The target is a head-tail adaptor protein, a type of protein that helps join a bacteriophage's capsid to its tail. The site lies mainly on its strands, with neighbouring loops and a bit of helix around the rim.

The target's sequence: MSRPRLNRLLVLEEAVRVADGAGGHRLDWQAKGEVWAEVTAGSGSERAGEFVTLASVPFTIVVRAAPVGAARRPRPEQRFREGARIFRILAVAERDREGHYLSCFAREEVVA

The starting binder, a nanobody: EVQLVESGGGLVQAGGSLRLSCVASGITLRDRTMAWYRQPPGNERDWVATITPTGTNYADSVKGRFTVSRDNAKNTLYLQMNSLEPEDTATYYCWDFYLDIWGQGTLVTVSS

Structure prediction before any mutation:
């Protein structure tokens, strides 16, 4: 794997369930830290020549692998924020055999 | 048209094993980023395992007990589940990251 270009600053956020006062819950998002990332639209699989219309654009977001348990180590169901742009993390995997980088498989959330 | 169809669910006693299958049609699974999710009764859908061209990743609750794999010749994604616990009871779904498509799910019930 080539060395990623970690040139975008993102905020990693984690959802916290908060009572809404009506017997239900809403999500409140807490910042867990800033990370430098490479942000790429699509995935490796789209190079197979598939002709489909996507409901949302997939992103692969590469970050340096913080230690397991660290606040800035991304996990599925967290999100990255870049200003007004939100990327929901759907899956995470090690990018390289040495475990220096993580690939975060995300989709951009459309905000009204 | 692309479809993912899960099978292999059923009733099993705690400590037992099951292998789930997800057969794909309309796409070739080789080199795709895919995942297994599960939805326990009355709860949200939770990430279980991811497979990419470069590796795999597992939720902490299943690490060491579950193994995701794929058989390119049969165009099938597998989830081998060992040492099952009642907390593993859920409907299990396979998911393709790029297309953002889900199978219909297969129910796993683990009795104590």
């Amino acid at each position: 794997m080539s060395r990623p270009r970690l040139n975008r600053l993102l905020v990693l956020e984690e959802a916290v369930r908060v009572a809404d006062g009506a017997g239900g819950h809403r999500l409140d998002w807490q910042a867990k830290g800033e990370v430098w990332a490479e942000v790429t639209a699509g995935s490796g699989s789209e190079r197979a020549g598939e002709f489909v219309t996507l409901a949302s654009v997939p992103f692969t977001i590469v970050v340096r692998a913080a230690p397991v348990g660290a606040a800035r180590r991304p996990r599925p169901e967290q999100r990255f924020r870049e200003g007004a742009r939100i990327f929901r993390i759907l899956a995470v995997a090690e990018r390289d055999r040495e475990g220096h980088y993580l690939s975060c498989f995300a989709r951009e959330e459309v905000v009204a | 048209e692309v479809q993912l169809v899960e099978s292999g669910g059923g009733l099993v006693q705690a400590g037992g094993s099951l292998r789930l299958s997800c057969v794909a049609s309309g796409i070739t699974l080789r080199d795709r980023t895919m995942a297994w999710y599960r939805q326990p009764p009355g709860n949200e859908r939770d990430w279980v395992a991811t497979i990419t061209p470069t590796g795999t990743n597992y939720a902490d609750s299943v690490k060491g007990r579950f193994t995701v794999s794929r058989d390119n010749a049969k165009n099938t994604l597998y989830l081998q589940m060992n040492s099952l616990e009642p907390e593993d009871t859920a409907t299990y779904y396979c998911w393709d990251f790029y297309l953002d498509i889900w199978g219909q799910g297969t129910l796993v019930t683990v009795s104590s």

Residues are numbered sequentially along each chain, not by an antibody scheme. Nothing here is measured: the structures are computed, and every verdict on binding reflects how a structure prediction model rates the interface.

At the start, the binder's CDR3 loop lies against target Pro58, Phe105 and Arg107, while its CDR2 loop and framework meet the target strand around Leu90 to Ala93. Each round makes one swap in the baseline, the best design so far.

Binder Gly55, in CDR2, has no steady contact with the target, so what does Gly55Asn do? The swap is predicted to be advantageous and enters the baseline. Asn55 hydrogen-bonds to the backbone of target Glu94 and Arg95. Nearby, binder Trp47 settles against target Ala91 and Val92, and binder Thr50 replaces Asn57 in bonding to the Val92 backbone. Asparagine may suit this bend of CDR2 and help seat it along the target strand.

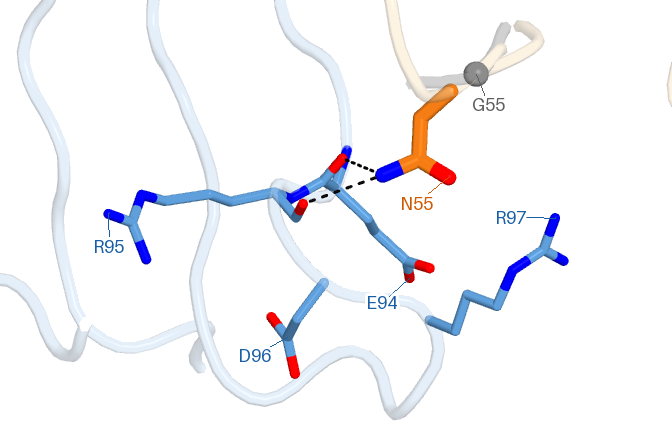
Gly55Asn beside target Glu94 to Arg97, with the old side chain in gray, the new one in orange and target residues in blue. Here and below, any dashes link polar atoms that lie close in one sampled model; the discussion ignores those that don't recur across predictions.

What about Asn57Tyr, where the CDR2 asparagine rests on target Ala93? It comes out far behind in the prediction, and Asn57 stays. The binder can no longer be placed reliably, so there are no new contacts to read. Plausibly, an aromatic ring needs more room than this spot offers.

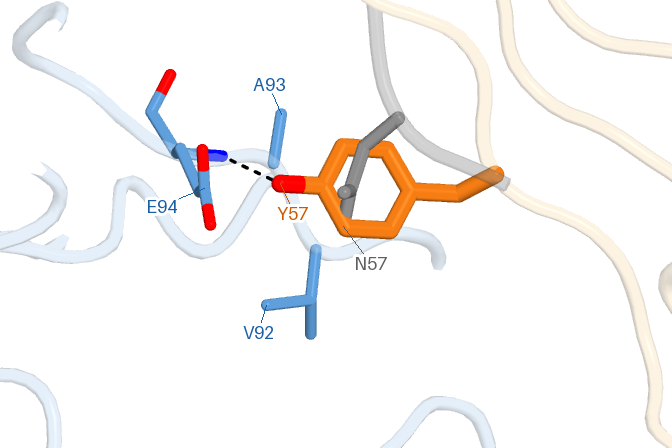
Asn57Tyr with target Val92, Ala93 and Glu94.

Binder Thr33, in CDR1, leans on target Phe105; how does Thr33Pro fare? It is predicted to be severely damaging and is dropped. Proline still touches Phe105, but the binder shifts. Its Asn55 gains contact with target Ala93, while the hold of Trp47 and Thr50 on target Ala91 and Val92 loosens. Proline lacks threonine's hydroxyl and backbone NH, which may change how the binder sits.

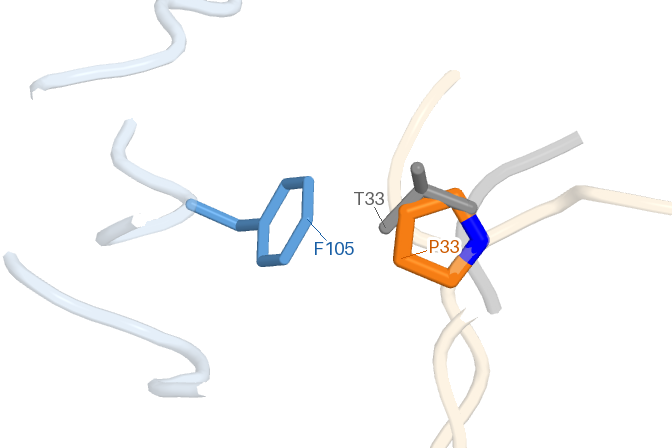
Thr33Pro next to target Phe105.

In CDR3, Asp100 lies against target Arg107 and forms a salt bridge with it. What follows from Asp100Ser? Predicted binding is greatly impaired, so the aspartate remains. Serine only grazes target Leu54 and Ser56, and the binder moves, losing Trp47's contacts with target Ala91 and Val92 and passing the Val92 hydrogen bond from Thr50 back to Asn57. A short, neutral side chain cannot replace the charge pair, which probably anchors CDR3.

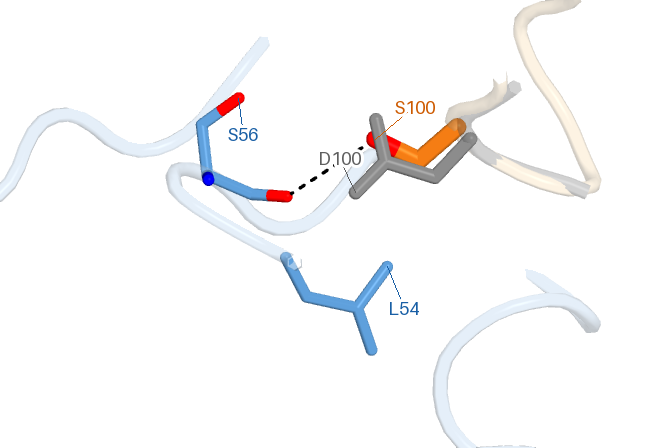
Asp100Ser near target Leu54 and Ser56, with the old binder laid onto the new pose.

Binder Phe97, also in CDR3, contacts target Ser43, Pro58, Phe59, Phe105 and Ala106, and its backbone hydrogen-bonds to Arg107. Where does Phe97Gly leave the design? Far behind in the prediction, and the swap is discarded. No dependable arrangement of the complex emerges. Glycine has no side chain, so it presumably leaves a largely hydrophobic patch uncovered.

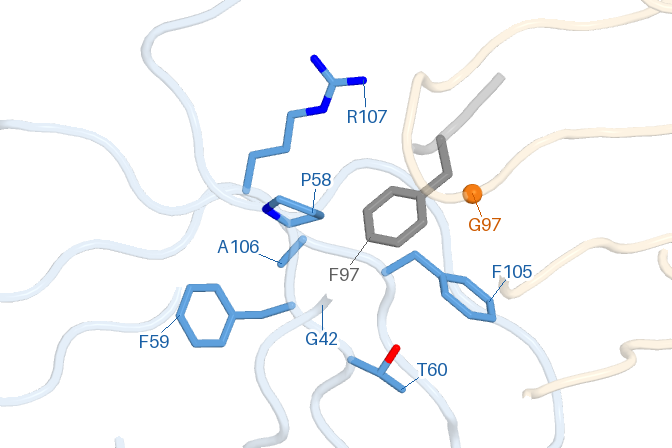
Phe97Gly among target Pro58, Phe59, Phe105, Ala106 and Arg107.

And Asn55Pro, given that this CDR2 asparagine bonds to the backbone of target Glu94 and Arg95? The swap is predicted to be tolerated, about level with the baseline, which keeps Asn55. Proline gives up those bonds and rests against target Asp96 and Arg97. The bonds therefore seem replaceable, and what the two residues share may be an aptitude for turns.

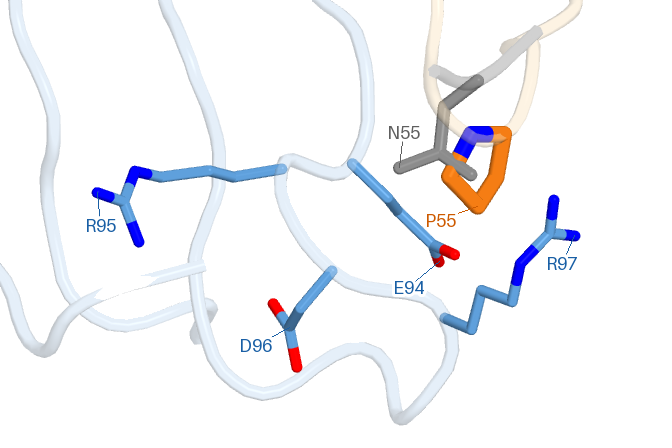
Asn55Pro alongside target Glu94, Arg95, Asp96 and Arg97.

Binder Thr52, in CDR2, touches target Phe105. What happens with Thr52Trp? It is predicted to impair binding sharply, and threonine is retained. The binder finds no convincing position on the target. Aromatic rings can stack, but only given space, and tryptophan is probably too large for a gap that threonine fits.

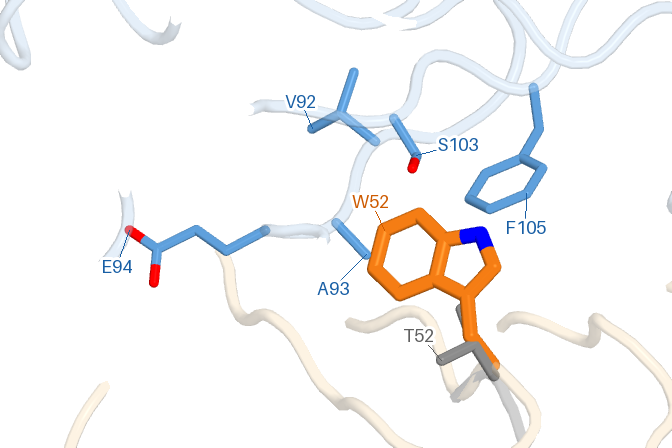
Thr52Trp laid onto the earlier design's pose, near target Val92, Ala93, Glu94 and Phe105.

How does Phe97Ser play out, where the CDR3 ring nestles among target Pro58, Phe59, Phe105 and Ala106? The predicted damage is large, and the baseline stands. The modelled complex is too uncertain to yield contacts. A small, polar serine is likely a poor substitute for a broad nonpolar ring.

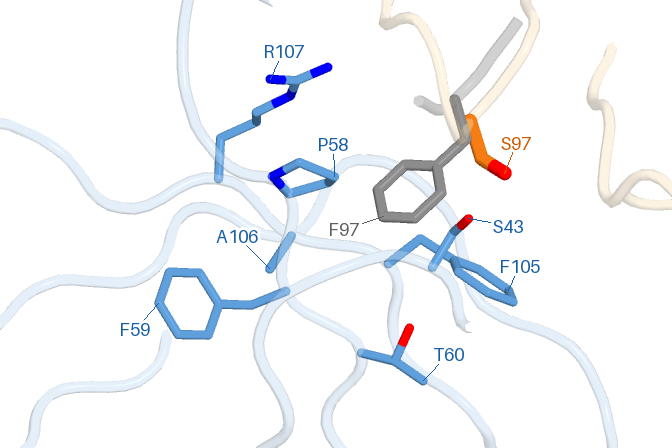
Phe97Ser with target Ser43, Pro58 to Thr60 and Phe105 to Arg107.

What does Thr52Phe do to the meeting between CDR2 and target Phe105? This variant trails far behind in the prediction and is set aside. Its placement on the target is unresolved. With tryptophan and phenylalanine faring alike, a size limit at position 52 is the simplest reading.

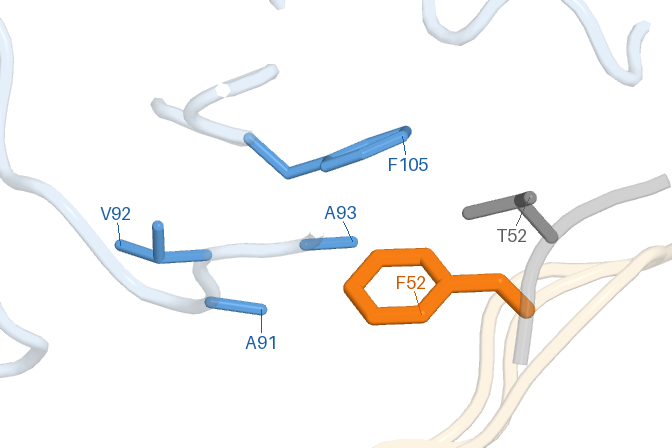
Thr52Phe facing target Ala91, Val92, Ala93 and Phe105.

Suppose the swap is Asn55Ile, replacing the CDR2 side chain that bonds to target Glu94 and Arg95: what then? It is predicted to be highly damaging, so Asn55 stays. Isoleucine lies against target Ala93 and Glu94, but binder Trp47 leaves target Ala91 and Val92, and binder Thr50 loses its bond to Val92. Since proline manages without asparagine's hydrogen bonds, the likelier trouble is isoleucine's branching next to the backbone, which tight turns often accommodate poorly.

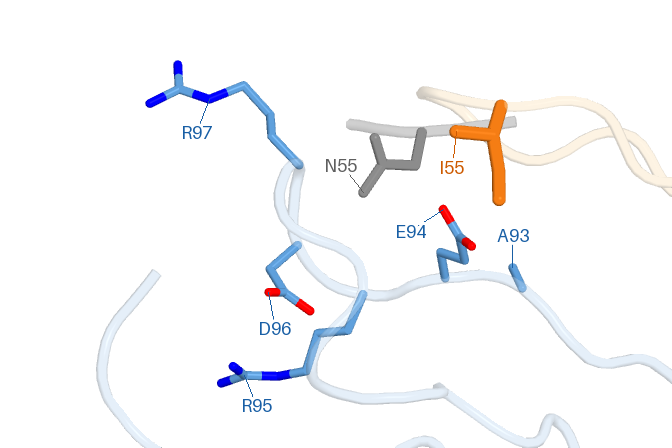
Asn55Ile beside target Ala93 to Arg97.

Binder Asp31, in CDR1, just brushes target Ser45. What comes of reversing its charge with Asp31Lys? The swap is predicted to impair binding and is not kept. Lysine finds no lasting partner. Binder Asn57 regains its bond to target Val92, while binder Phe97 and Tyr98 lose touch with target Ser43 and Glu46, respectively. The contacts at position 31 do not explain the result, so the effect may be indirect.

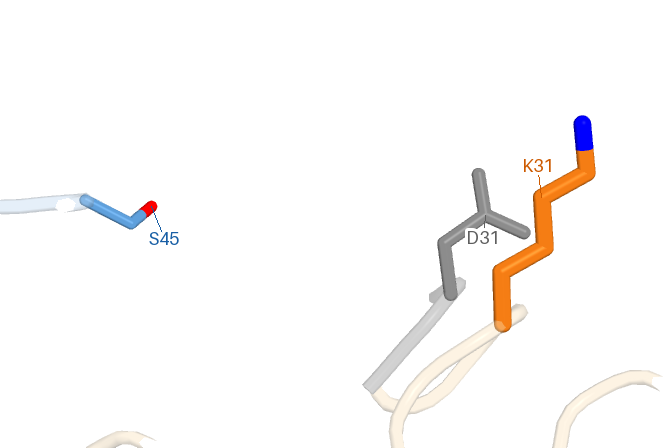
Asp31Lys near target Ser45.

What of Phe97Arg, which replaces the CDR3 ring lying on target Pro58, Phe59, Phe105 and Ala106? Predicted binding falls steeply, and Phe97 keeps its place. No trustworthy pose is found. Arginine has bulk, but burying its charge against this mostly nonpolar patch is probably costly.

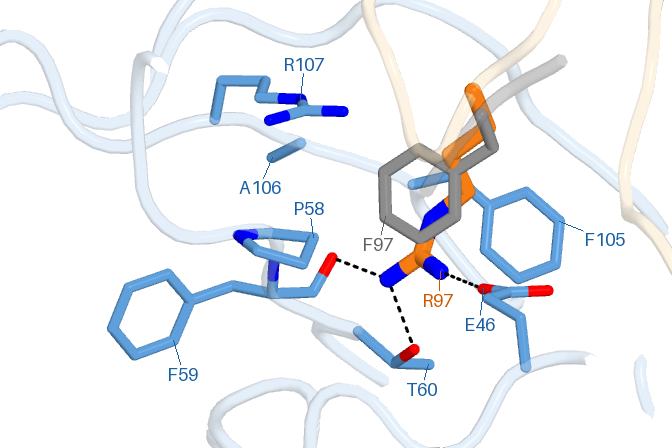
Phe97Arg amid target Glu46, Pro58 to Thr60 and Phe105 to Arg107.

Binder Tyr98, in CDR3, touches target Glu46, Leu54 and Pro58, and its backbone bonds to Arg107. How does Tyr98Phe compare? It comes out ahead in the prediction and joins Asn55 in the baseline. Phe98 keeps those interactions and adds target Gly42, Glu50 and Phe51, though binder Phe97 parts from target Ser43. Without a hydroxyl that needs water or a hydrogen-bond partner, the ring can perhaps settle more snugly.

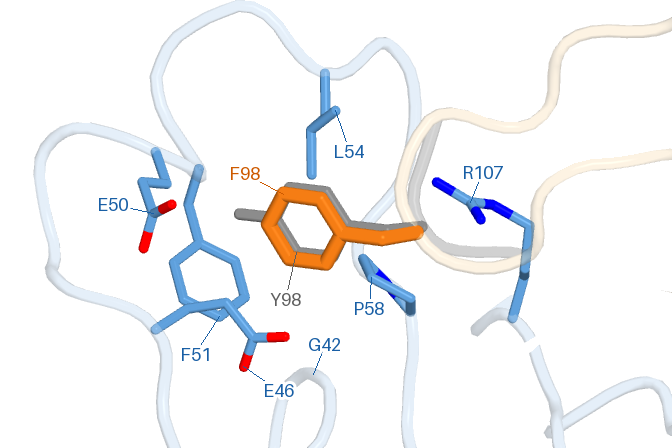
Tyr98Phe with target Gly42, Glu46, Glu50, Phe51, Leu54, Pro58 and Arg107.

Where CDR1 meets target Phe105, what is the effect of Thr33Ile? It is predicted to be very damaging, and Thr33 remains. Isoleucine still reaches Phe105, but the binder repositions. Its Thr52 and Asn55 now touch target Ala93 and its Thr54 bonds to the Glu94 backbone, while Trp47 leaves target Ala91 and Val92 and Thr50 loses its Val92 bond. As with proline, contact alone is not enough; threonine's small size or hydroxyl may maintain the alignment.

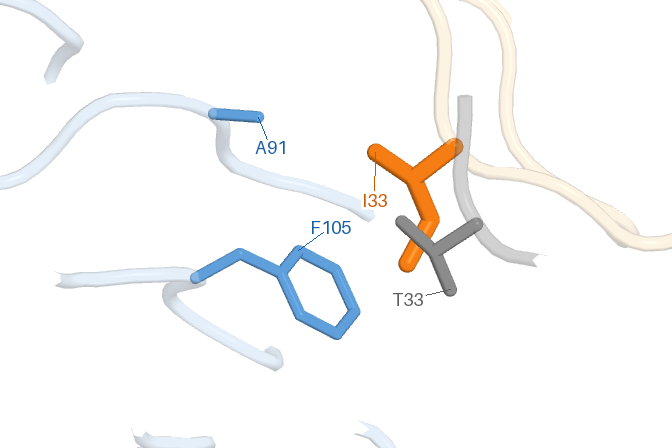
Thr33Ile next to target Ala91 and Phe105.

How does the target's patch of Pro58, Phe59, Phe105 and Ala106, covered by the CDR3 ring, receive Phe97Lys? The variant lands far behind in the prediction and is dropped. It has no reliably modelled position. Lysine is flexible and charged, and together with glycine, serine and arginine it suggests that this position needs both bulk and hydrophobicity.

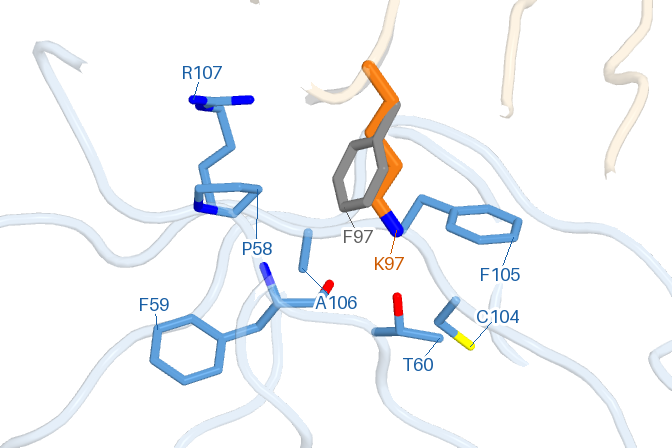
Phe97Lys laid onto the earlier design's pose, among target Pro58 to Thr60 and Cys104 to Arg107.

Binder Asn57, in CDR2, now sits against target Val92 and Ala93. What does Asn57Gly bring? It is predicted to improve binding and is carried into the baseline. Glycine hardly touches those residues, but binder Thr56 forms a backbone-to-backbone hydrogen bond with target Glu94, as binder Asn55 gives up its own bond to that residue. Removing the side chain probably lets the two main chains draw closer.

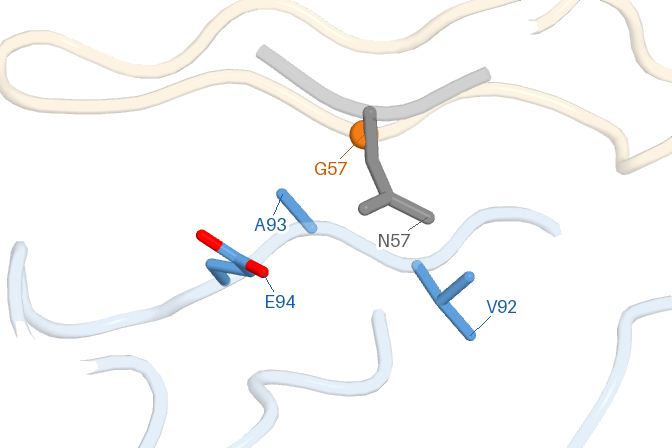
Asn57Gly opposite target Val92, Ala93 and Glu94.

With that CDR2 glycine only skimming target Val92 and Ala93, how does Gly57Ile turn out? It is predicted to impair binding severely, so Gly57 stays. The binder's position becomes uncertain. Crowding would fit every residue seen here: glycine does best, asparagine is accommodated, and the bulkier isoleucine and tyrosine are not.

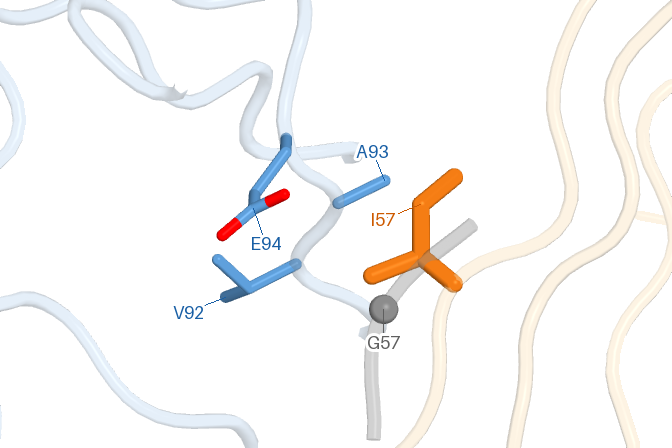
Gly57Ile with target Val92, Ala93 and Glu94.

The best design overall carries Gly55Asn, Asn57Gly and Tyr98Phe. It comes out far ahead of the start in the prediction, with a confidently modelled interface.

Its sequence: EVQLVESGGGLVQAGGSLRLSCVASGITLRDRTMAWYRQPPGNERDWVATITPTNTGYADSVKGRFTVSRDNAKNTLYLQMNSLEPEDTATYYCWDFFLDIWGQGTLVTVSS

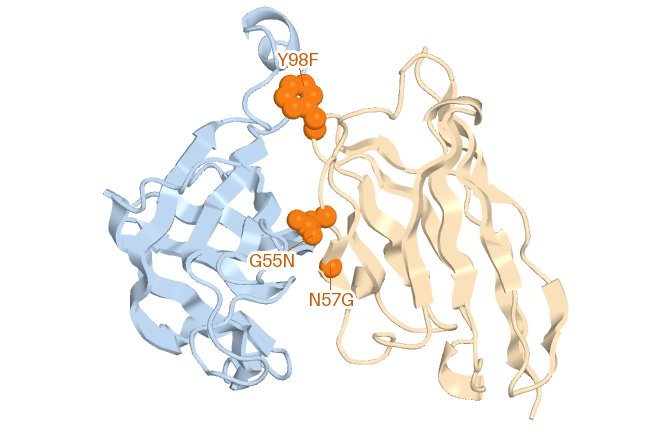
The whole final complex, with the target in pale blue, the binder in pale orange and the side chains that differ from the start as orange spheres.

So what does this target want from a binder? In CDR3, the predictions favor two nonpolar rings and an acid. Phe97 covers target Pro58, Phe59, Phe105 and Ala106, and Phe98 reaches target Phe51 and Leu54. Both bond through their backbones to target Arg107, which also pairs with binder Asp100.

Along the target strand from Leu90 to Glu94, the predictions favor a close approach by CDR2: a turn-friendly asparagine or proline at 55, glycine at 57, and hydrogen bonds from Thr50 and Thr56 to the target backbone. Compact threonines at binder positions 33 and 52 suit target Phe105. Binder Tyr37, Trp47 and Trp95 also meet the strand, and binder Glu44 pairs with target Arg17, though no swap tests them.

The predictions argue against small or charged residues at binder position 97, losing the acid at 100, bulk at 52 or 57, isoleucine at 55, proline or isoleucine at 33, and lysine at 31.